# Antibody substitutions against a Serratia LysR regulator

The target, a LysR family transcriptional regulator from Serratia, poses a problem of mixed chemistry. Its largely helical site intersperses acidic and basic side chains with small alanines and threonines, so a binder must cover nonpolar surface while accommodating both kinds of charge.

Target sequence: MKLKLNAQPRLPSLKALHTFEVAARCASFTEAAEALNVTLGAVSRQIRHLENELGVELFHRKGNAVTLNETGKRLATDVTRALTLLQKASDRVRPDNSKG

Starting antibody Fv: VH: EVQLLESGGRLVQPGGSLTLSCAASGFTIHLNPLSWLRQAPGKGLEWVSGISYLDDITYYAASVKGRFTISRDNSKNTLYLQMNSLTADDTAVYYCAKHWVLSPYNYYLNYWGQGTLVTVSS VL: DIQMTQSPSTLSASVGDRVNITCRASQSIGNYLAWYQQKPGKAPKFLMYKASKLRTGVPSRFSGSGSGTEFTLTISSLQPDDFATYYCQHNDDSSSTFGQGTKVEIK

Predicted starting complex, target first:
């Protein structure tokens, strides 16, 4: 018998987490959009999607200014470490003899 | 608005020591790699030292390794360069710079301070 | 250790001229190359990344090309604001390497 409970929050999409991690490192969403080669609107939508999925705000929004809040700083720290680990793990399993 | 402001450059004697500071604002410094660079009078740019984000792993050019120490204080939003055993070859304008990171291992220097002059002379 | 060599070291030009500056890497660096502009007494200004992508706000008269070991920065019609020294740069995990610079002077 399987009991289906109200789900705990699942992992956010990797795209949203990557977008957030880049935005958290940059001085503005415009800088993040340039780094990701996407529109400013795309960055804003991914950040809003992540905030909605997690049920928390990650940035202070004061007028047009957007700055990382304390929850956002903690998440960015953890997400950056996690993405770095995933990148390193992926690189280790790539076969050197896969080149043709 | 990103601002980086170096200070502490002055005249020192050969063999002397000096600490440079870089006050940063407008970005989260512990989430960004940071670097010190220098430019001797009439010469090109030289990378001196870098510090990684989060874990503060440090890197040094061969010309300064063992003599210089990079560090930062996240509570003061300030980057430091401790310079020991200075020689005339260390005479330069020193810049701090913020990296713009496109991937964990690929980054460029998108914001620079205005520089501080270090002169090493008898 | 990757070395970056620029040519020419100095270039004399007039307003309106087309200017080309070359950067050569000692081994292949793909397109992971940046360009910086520096005016006397000022900090370098980040112009271009990934060999050919302009930073937001850089005038469209600047363009870049190349991959692997040979790269070119082009100014299609030189303006008075463009008299400066230009540096190419490659950055890896643990170090950063600059070319020796190309000074663009008034003829």
């Amino acid at each position: 018998m399987k009991l289906k409970l109200n789900a705990q929050p699942r992992l956010p999409s990797l795209k949203a987490l990557h977008t957030f991690e880049v935005a958290a490192r940059c001085a503005s969403f415009t800088e993040a959009a340039e780094a990701l080669n996407v529109t400013l609107g795309a960055v804003s939508r991914q950040i809003r999607h992540l905030e909605n999925e997690l049920g928390v705000e990650l940035f202070h929004r004061k007028g047009n200014a957007v700055t990382l809040n304390e929850t956002g700083k903690r998440l960015a720290t953890d997400v950056t470490r996690a993405l770095t680990l995933l990148q390193k793990a992926s690189d280790r399993v790539r076969p050197d003899n896969s080149k043709g | 608005e990103v601002q980086l402001l170096e200070s502490g450059g002055r005249l020192v004697q050969p063999g002397g020591s000096l600490t440079l500071s870089c006050a940063a604002s407008g970005f989260t410094i512990h989430l960004n790699p940071l670097s010190w660079l220098r430019q001797a009078p009439g010469k090109g740019l030289e990378w001196v030292s870098g510090i990684s984000y989060l874990d503060d792993i440090t890197y040094y050019a061969a010309s300064v390794k063992g003599r210089f120490t990079i560090s930062r204080d996240n509570s003061k939003n300030t980057l430091y360069l401790q310079m020991n055993s200075l020689t005339a070859d260390d005479t330069a304008v020193y810049y701090c710079a913020k990296h713009w990171v496109l991937s964990p291992y690929n980054y460029y220097l998108n914001y620079w301070g205005q520089g501080t002059l270090v002169t090493v002379s008898s | 250790d990757i070395q970056m060599t620029q040519s020419p070291s100095t270039l004399s030009a007039s307003v309106g001229d087309r200017v080309n500056i070359t950067c050569r890497a000692s081994q292949s660096i793909g397109n992971y190359l940046a360009w910086y502009q520096q005016k006397p007494g000022k900090a370098p200004k980040f112009l271009m990344y990934k060999a050919s992508k302009l930073r937001t706000g850089v005038p469209s008269r600047f363009s870049g090309s190349g991959s692997g070991t040979e790269f070119t920065l082009t100014i299609s019609s030189l303006q008075p604001d463009d008299f400066a020294t230009y540096y190419c740069q490659h950055n890896d995990d643990s170090s950063s390497t600059f070319g020796q610079g190309t000074k663009v002077e008034i003829k």

All structures and binding outcomes here are computed, not measured. HC and LC denote the binder's heavy and light chains, each numbered sequentially. Each mutant is built on and compared with the incumbent, the best design so far.

## Arginine at HC 100, lysine at LC 56

Problem: HC Trp100 in CDR-H3 lies against target Glu34 and Ala35, and LC Thr56 hydrogen-bonds to Glu34. What follows from arginine in place of Trp100 and lysine in place of Thr56?

Solution: The predicted effect is negative, and the incumbent stays. No reliable pose emerges. Positive charge apparently cannot replace the ring's packing, the threonine's bonding, or both.

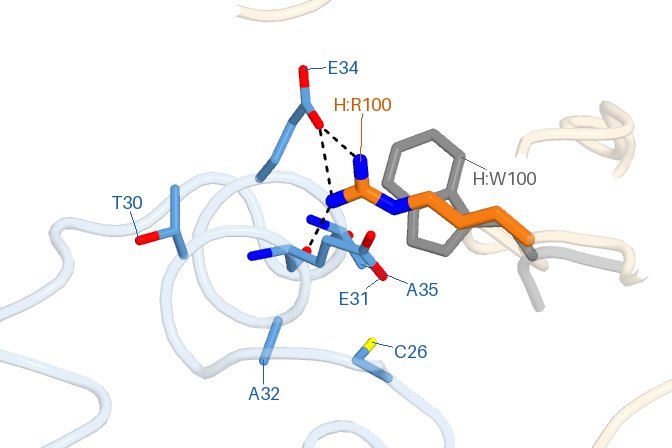
Arginine replacing HC Trp100 near target Glu31, Glu34 and Ala35, with the old side chain gray, the new orange and target residues blue. The close-ups each come from a single predicted structure, whose polar contacts are dashed; the text goes by what most predictions agree on, which may be fewer bonds.

## Arginine at HC 104

Problem: HC Pro104 in CDR-H3 has no lasting target contact. How does arginine in its place fare?

Solution: It ranks higher and becomes the incumbent. Arginine finds no steady partner either, and HC Asn110 loses its hydrogen bond to target Glu31, so the contacts leave the gain unexplained.

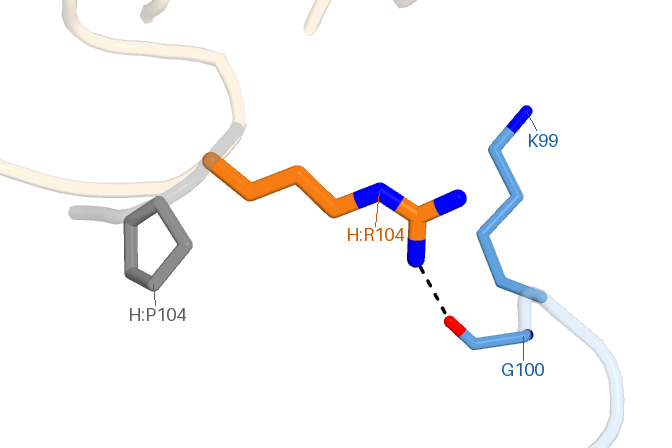
Arginine replacing HC Pro104, the old binder overlaid on the new pose, with target Lys99 and Gly100.

## Lysine at HC 110, valine at HC 111

Problem: In CDR-H3, HC Asn110 grazes target Glu31, while HC Tyr111 hydrogen-bonds to it and rests against it and Ala27. What about lysine in place of Asn110 and valine in place of Tyr111?

Solution: Predicted affinity is far lower, and the pair is dropped. The complex cannot be modelled confidently. Losing tyrosine's ring and hydroxyl may be responsible, though lysine could contribute.

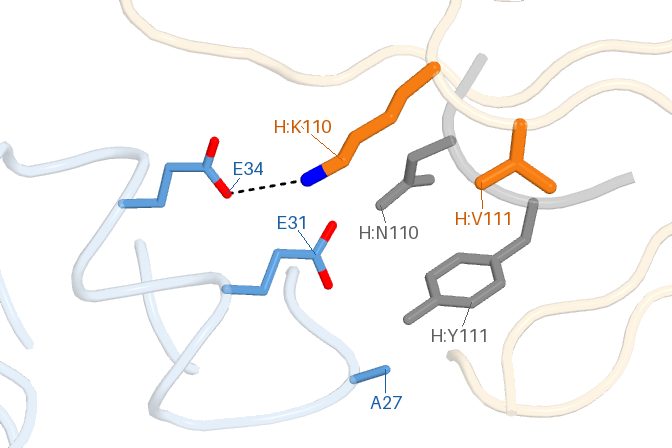
Lysine and valine replacing HC Asn110 and Tyr111, with target Ala27, Glu31 and Glu34.

## Arginine at LC 53

Problem: LC Lys53 in CDR-L2 makes no consistent target contact. Does arginine in its place matter?

Solution: The ranking is about level, so the incumbent remains. Arginine keeps the charge and only brushes target Asn37, probably too lightly to count.

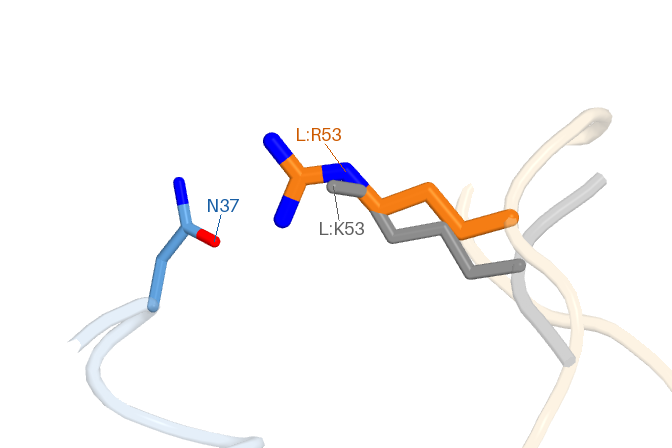
Arginine replacing LC Lys53, with target Asn37.

## Proline at HC 28, arginine at HC 53, glycine at HC 105

Problem: HC Thr28 skims target Ala24, Leu68 and Lys73, HC Tyr53 meets Thr80, and HC Tyr105 lacks a steady partner. What do proline, arginine and glycine in their respective places do?

Solution: The predicted effect is neutral, and none is kept. HC Pro28 and Leu31 now contact target Arg25. HC Arg53 forms a salt bridge with target Glu21 but sits near the like-charged Arg25, so gains and costs may cancel.

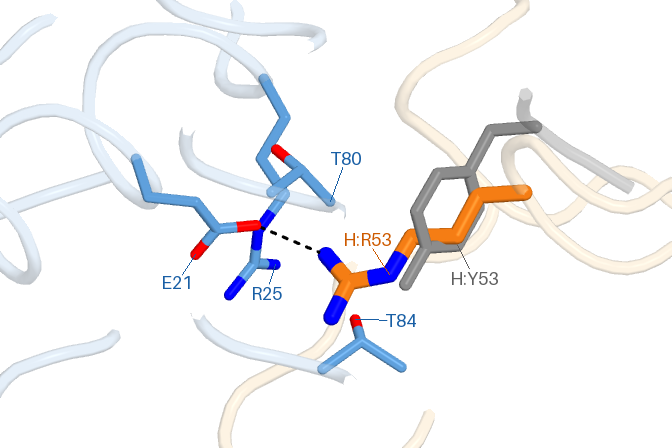
Arginine replacing HC Tyr53, with target Glu21, Arg25, Thr80 and Thr84.

## Phenylalanine at HC 29, arginine at HC 53, leucine at HC 101

Problem: HC Ile29 has no stable target contact, HC Tyr53 touches target Thr80, and HC Val101 leans on Arg25. How do phenylalanine, arginine and leucine in their respective places compare?

Solution: This mutant is superior by the score and takes over. HC Arg53 again pairs with target Glu21 near Arg25, HC Leu101 adds a backbone hydrogen bond to Arg25, and HC Phe29 stays off the target. HC Thr28 gains a hydrogen bond to target Ala24's backbone, and HC Asn110 regains Glu31. The loops may seat better, but no single substitution can be credited.

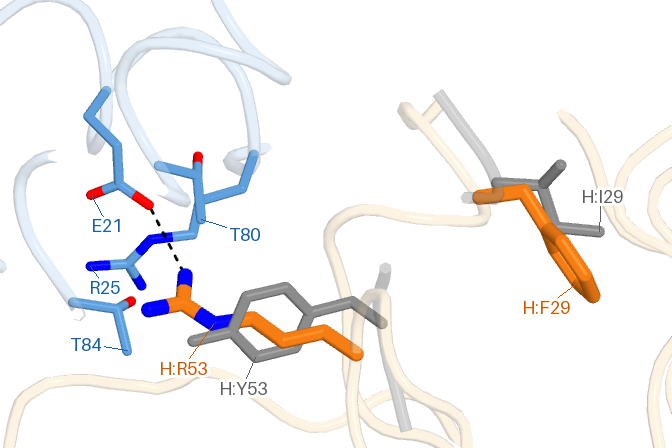
Arginine and phenylalanine replacing HC Tyr53 and Ile29, with target Glu21, Arg25, Thr80 and Thr84.

## Phenylalanine at HC 30

Problem: HC His30 in CDR-H1 hydrogen-bonds to target Thr77. What comes of phenylalanine in its place?

Solution: It is predicted to strengthen binding and is carried forward. The ring settles against target Lys73, although HC Tyr111 leaves Ala27. Covering lysine's hydrocarbon stem plausibly outweighs the lost hydrogen bond.

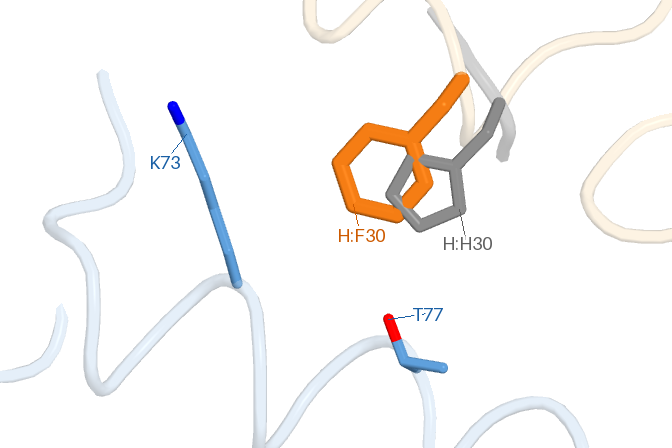
Phenylalanine replacing HC His30, with target Lys73 and Thr77.

## Isoleucine at HC 27, aspartate at HC 32

Problem: HC Phe27 grazes target Ala27, while HC Asn32 rests on Arg25 and hydrogen-bonds to its backbone. What about isoleucine in place of Phe27 and aspartate in place of Asn32?

Solution: The mutant ranks lower and is discarded. Isoleucine still grazes Ala27, aspartate forms a salt bridge with Arg25, and LC Arg55 pairs with target Glu31 and Glu34. However, the backbone bond disappears, HC Thr28 loses target Ala24 and Leu68, and HC Phe30 loses Lys73. A loosened CDR-H1 may cost more than the charge pairs return.

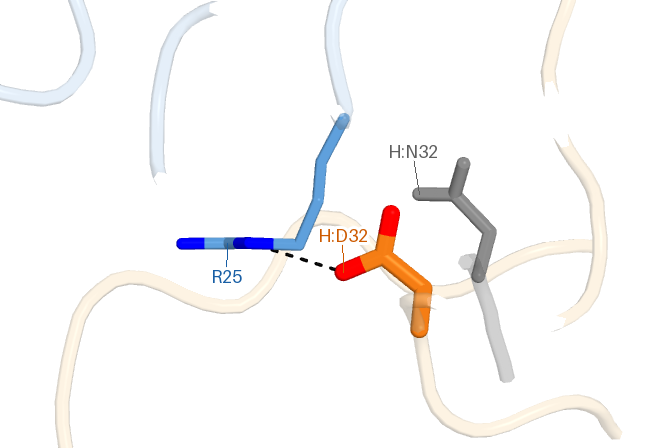
Aspartate replacing HC Asn32, with target Arg25.

## Isoleucine at HC 53, tyrosine at HC 101

Problem: HC Arg53 pairs with target Glu21 near Arg25, which HC Leu101 holds by packing and a backbone hydrogen bond. What happens with isoleucine in place of Arg53 and tyrosine in place of Leu101?

Solution: Predicted affinity barely moves, and the incumbent stands. Tyrosine preserves leucine's contacts, isoleucine just reaches target Thr80, and HC Thr28 and Leu31 lose some packing. Relief from Arg25's repulsion may offset the missing salt bridge.

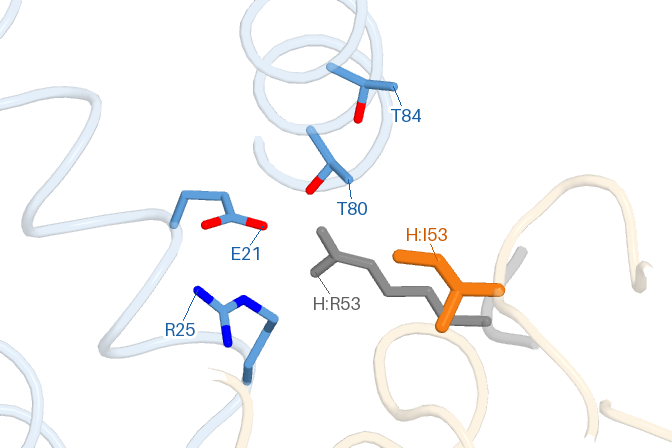
Isoleucine replacing HC Arg53, with target Glu21, Arg25, Thr80 and Thr84.

## Histidine at HC 33, isoleucine at HC 110

Problem: HC Pro33 has no regular target contact, and HC Asn110 hydrogen-bonds to target Glu31. How do histidine in place of Pro33 and isoleucine in place of Asn110 fare?

Solution: The predicted effect is positive, giving a new incumbent. Histidine stays off the target, while isoleucine lies against Glu31. HC Tyr111 regains target Ala27, and LC Arg55 pairs with Glu31 and contacts Glu34, which LC Tyr49 leaves. Closer packing here may help, though neither substitution is tested alone.

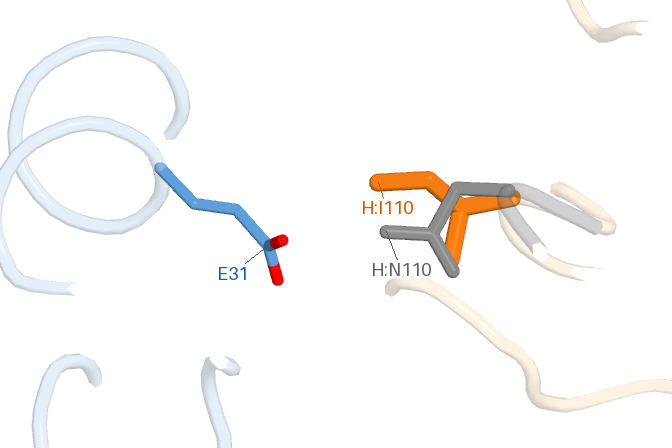
Isoleucine replacing HC Asn110, with target Glu31.

## Leucine at HC 30, glutamine at HC 32

Problem: HC Phe30 covers target Lys73, and HC Asn32 both packs against Arg25 and bonds to its backbone. What follows from leucine in place of Phe30 and glutamine in place of Asn32?

Solution: The pair is inferior by the score and is set aside. Leucine merely brushes target Thr77, glutamine keeps the bond without the packing, and HC Thr28 loses its bond to target Ala24. CDR-H1 probably fits less snugly.

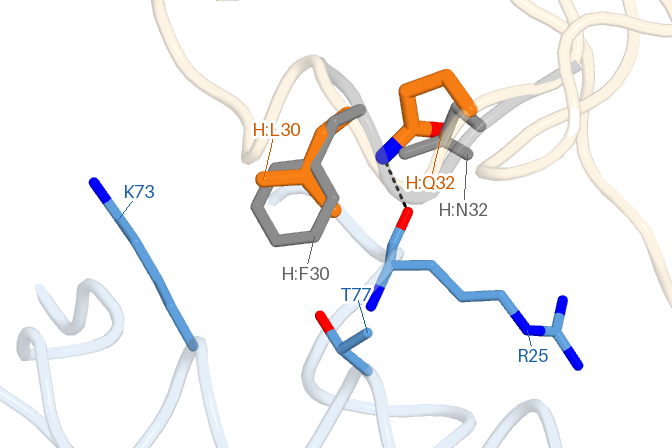
Glutamine and leucine replacing HC Asn32 and Phe30, with target Arg25, Lys73 and Thr77.

## Tyrosine at HC 54

Problem: HC Leu54 in CDR-H2 sits against target Thr80. What does tyrosine in its place do?

Solution: It is predicted to weaken binding, so leucine stays. The ring spreads over target Thr80, Arg81 and Thr84, but HC Asp55 loses its salt bridge to Arg81. The extra bulk may crowd this helix face.

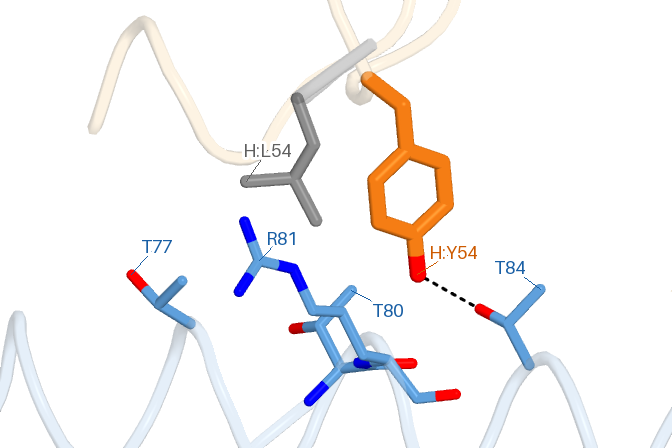
Tyrosine replacing HC Leu54, with target Thr77, Thr80, Arg81 and Thr84.

## Phenylalanine at HC 26, arginine at HC 32, tryptophan at LC 29

Problem: HC Gly26 skims target Ala27, HC Asn32 grips Arg25, and LC Ile29 has no steady partner. How do phenylalanine, arginine and tryptophan in their respective places compare?

Solution: The mutant ranks far lower and is dropped. No dependable pose is found. Arginine beside target Arg25 invites repulsion, but either bulky ring could also distort its loop.

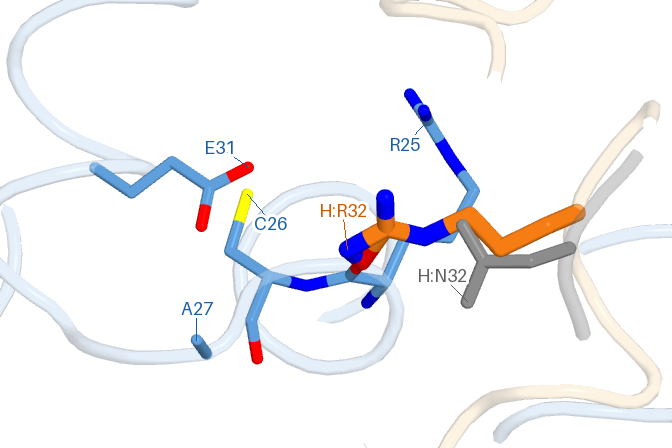
Arginine replacing HC Asn32, with target Arg25, Cys26, Ala27 and Glu31.

## Glutamate at LC 92

Problem: LC Asp92 in CDR-L3 only just reaches target Lys99. What about glutamate in its place?

Solution: The predicted effect is negligible, and aspartate remains. Glutamate forms a salt bridge with Lys99, but this lysine lies near the chain's end, where mobility may make pairing worth little.

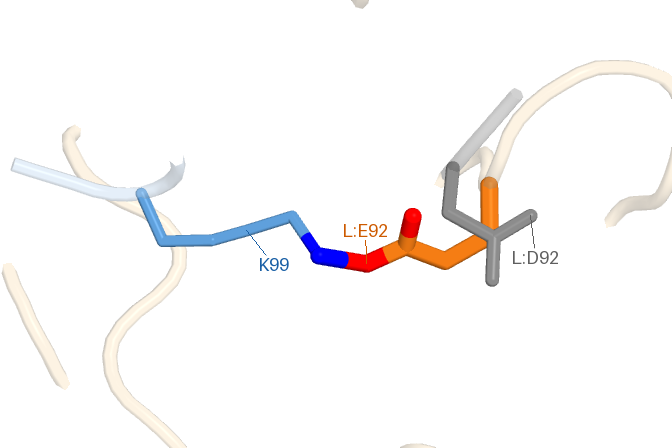
Glutamate replacing LC Asp92, with target Lys99.

## Serine at LC 32

Problem: LC Tyr32 in CDR-L1 rests on target Lys99. How does serine in its place fare?

Solution: It ranks about equally, leaving the incumbent unchanged. The contact vanishes, while LC Tyr49 returns to target Glu34. Lys99 again seems to contribute little.

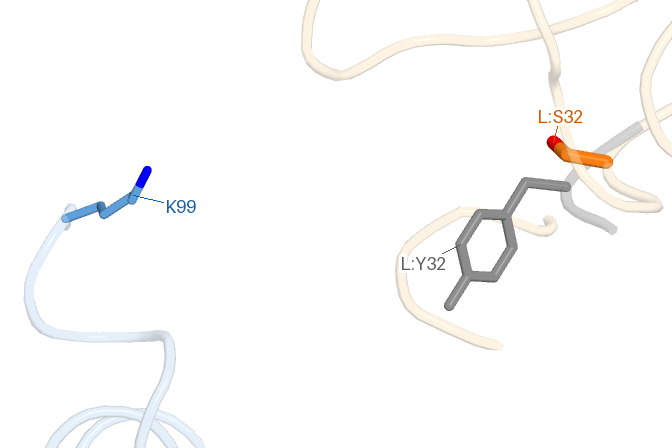
Serine replacing LC Tyr32, with target Lys99.

## Glutamate at HC 101

Problem: HC Leu101 lies along target Arg25 and hydrogen-bonds to it through the backbone. What comes of glutamate in its place?

Solution: Predicted affinity is essentially unchanged, and leucine is retained. Glutamate keeps the bond and trades packing for a salt bridge, amid small shifts elsewhere. The backbone bond, also present with tyrosine, may matter more than the side chain.

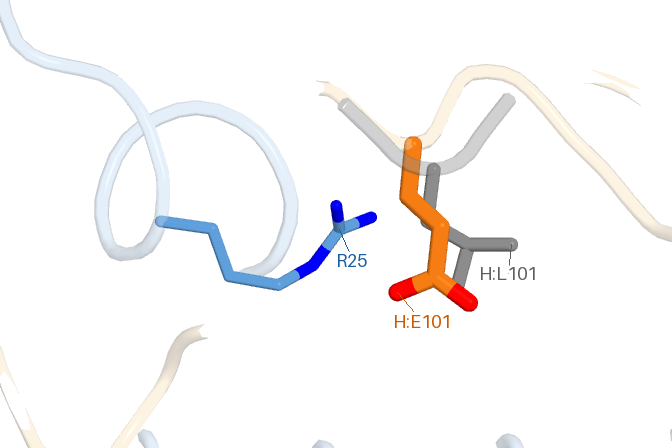
Glutamate replacing HC Leu101, with target Arg25.

## Glutamate at HC 98

Problem: HC Lys98, at the base of CDR-H3, forms a salt bridge with target Glu31. What does glutamate in its place do?

Solution: The predicted effect is negative, so lysine stays. Glutamate only grazes target Arg25, and the reversal likely turns attraction to Glu31 into repulsion.

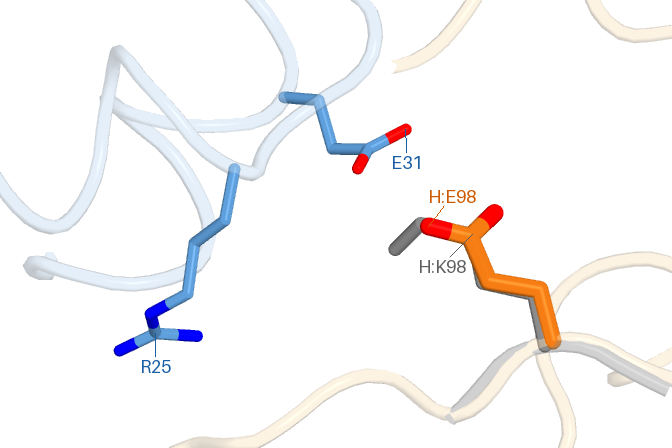
Glutamate replacing HC Lys98, with target Arg25 and Glu31.

## Serine at HC 28, tryptophan at HC 30

Problem: HC Thr28 bonds to target Ala24's backbone and touches Leu68, while HC Phe30 covers Lys73. What happens with serine in place of Thr28 and tryptophan in place of Phe30?

Solution: The pair is comparable by the score and is not adopted. Serine keeps the hydrogen bond, and tryptophan spans target Leu68 and Lys73 while bonding to Thr77. Loss of the salt bridge between HC Asp55 and target Arg81 may offset this.

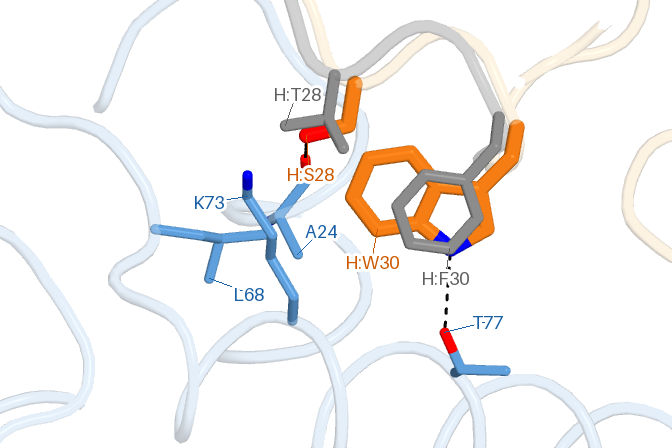
Tryptophan and serine replacing HC Phe30 and Thr28, with target Ala24, Leu68, Lys73 and Thr77.

## What the predictions favor

The best design ranks far higher than the start and has a confidently modelled interface. It carries HC Phe29, Phe30, His33, Arg53, Leu101, Arg104 and Ile110.

Final sequence: VH: EVQLLESGGRLVQPGGSLTLSCAASGFTFFLNHLSWLRQAPGKGLEWVSGISRLDDITYYAASVKGRFTISRDNSKNTLYLQMNSLTADDTAVYYCAKHWLLSRYNYYLIYWGQGTLVTVSS VL: DIQMTQSPSTLSASVGDRVNITCRASQSIGNYLAWYQQKPGKAPKFLMYKASKLRTGVPSRFSGSGSGTEFTLTISSLQPDDFATYYCQHNDDSSSTFGQGTKVEIK

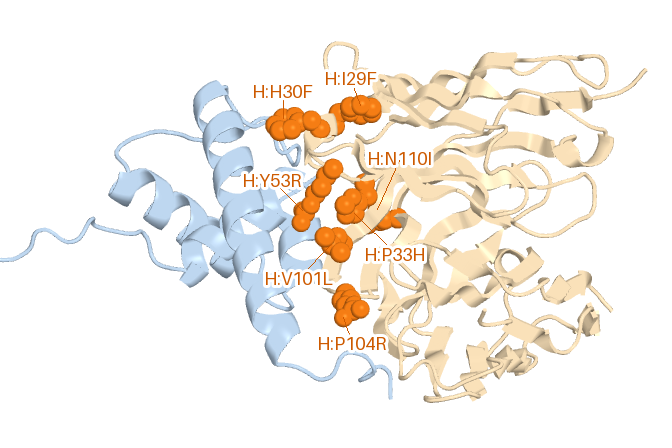
The final complex, with the target pale blue, the binder pale orange and substituted side chains as orange spheres.

Around target Ala24 and Arg25, the predictions favor a hydroxyl at HC 28, asparagine at HC 32 and a backbone hydrogen bond from HC 101, where the side chain can vary. Target Lys73 suits an aromatic ring at HC 30. Near target Thr80 and Arg81, leucine at HC 54 is preferred to tyrosine, beside HC Asp55.

At target Glu31 and Glu34, the favored arrangement combines positive charge from HC Lys98 and LC Arg55, packing from HC Trp100, Ile110 and Tyr111, and hydrogen bonding from HC Tyr111 and LC Thr56. Contacts with target Lys99 appear optional.

The predictions argue against reversing the charge at HC 98. They also caution against replacing HC Asn32, Trp100 or Tyr111, although these change only alongside other substitutions. A new salt bridge is not, by itself, reason to expect stronger binding.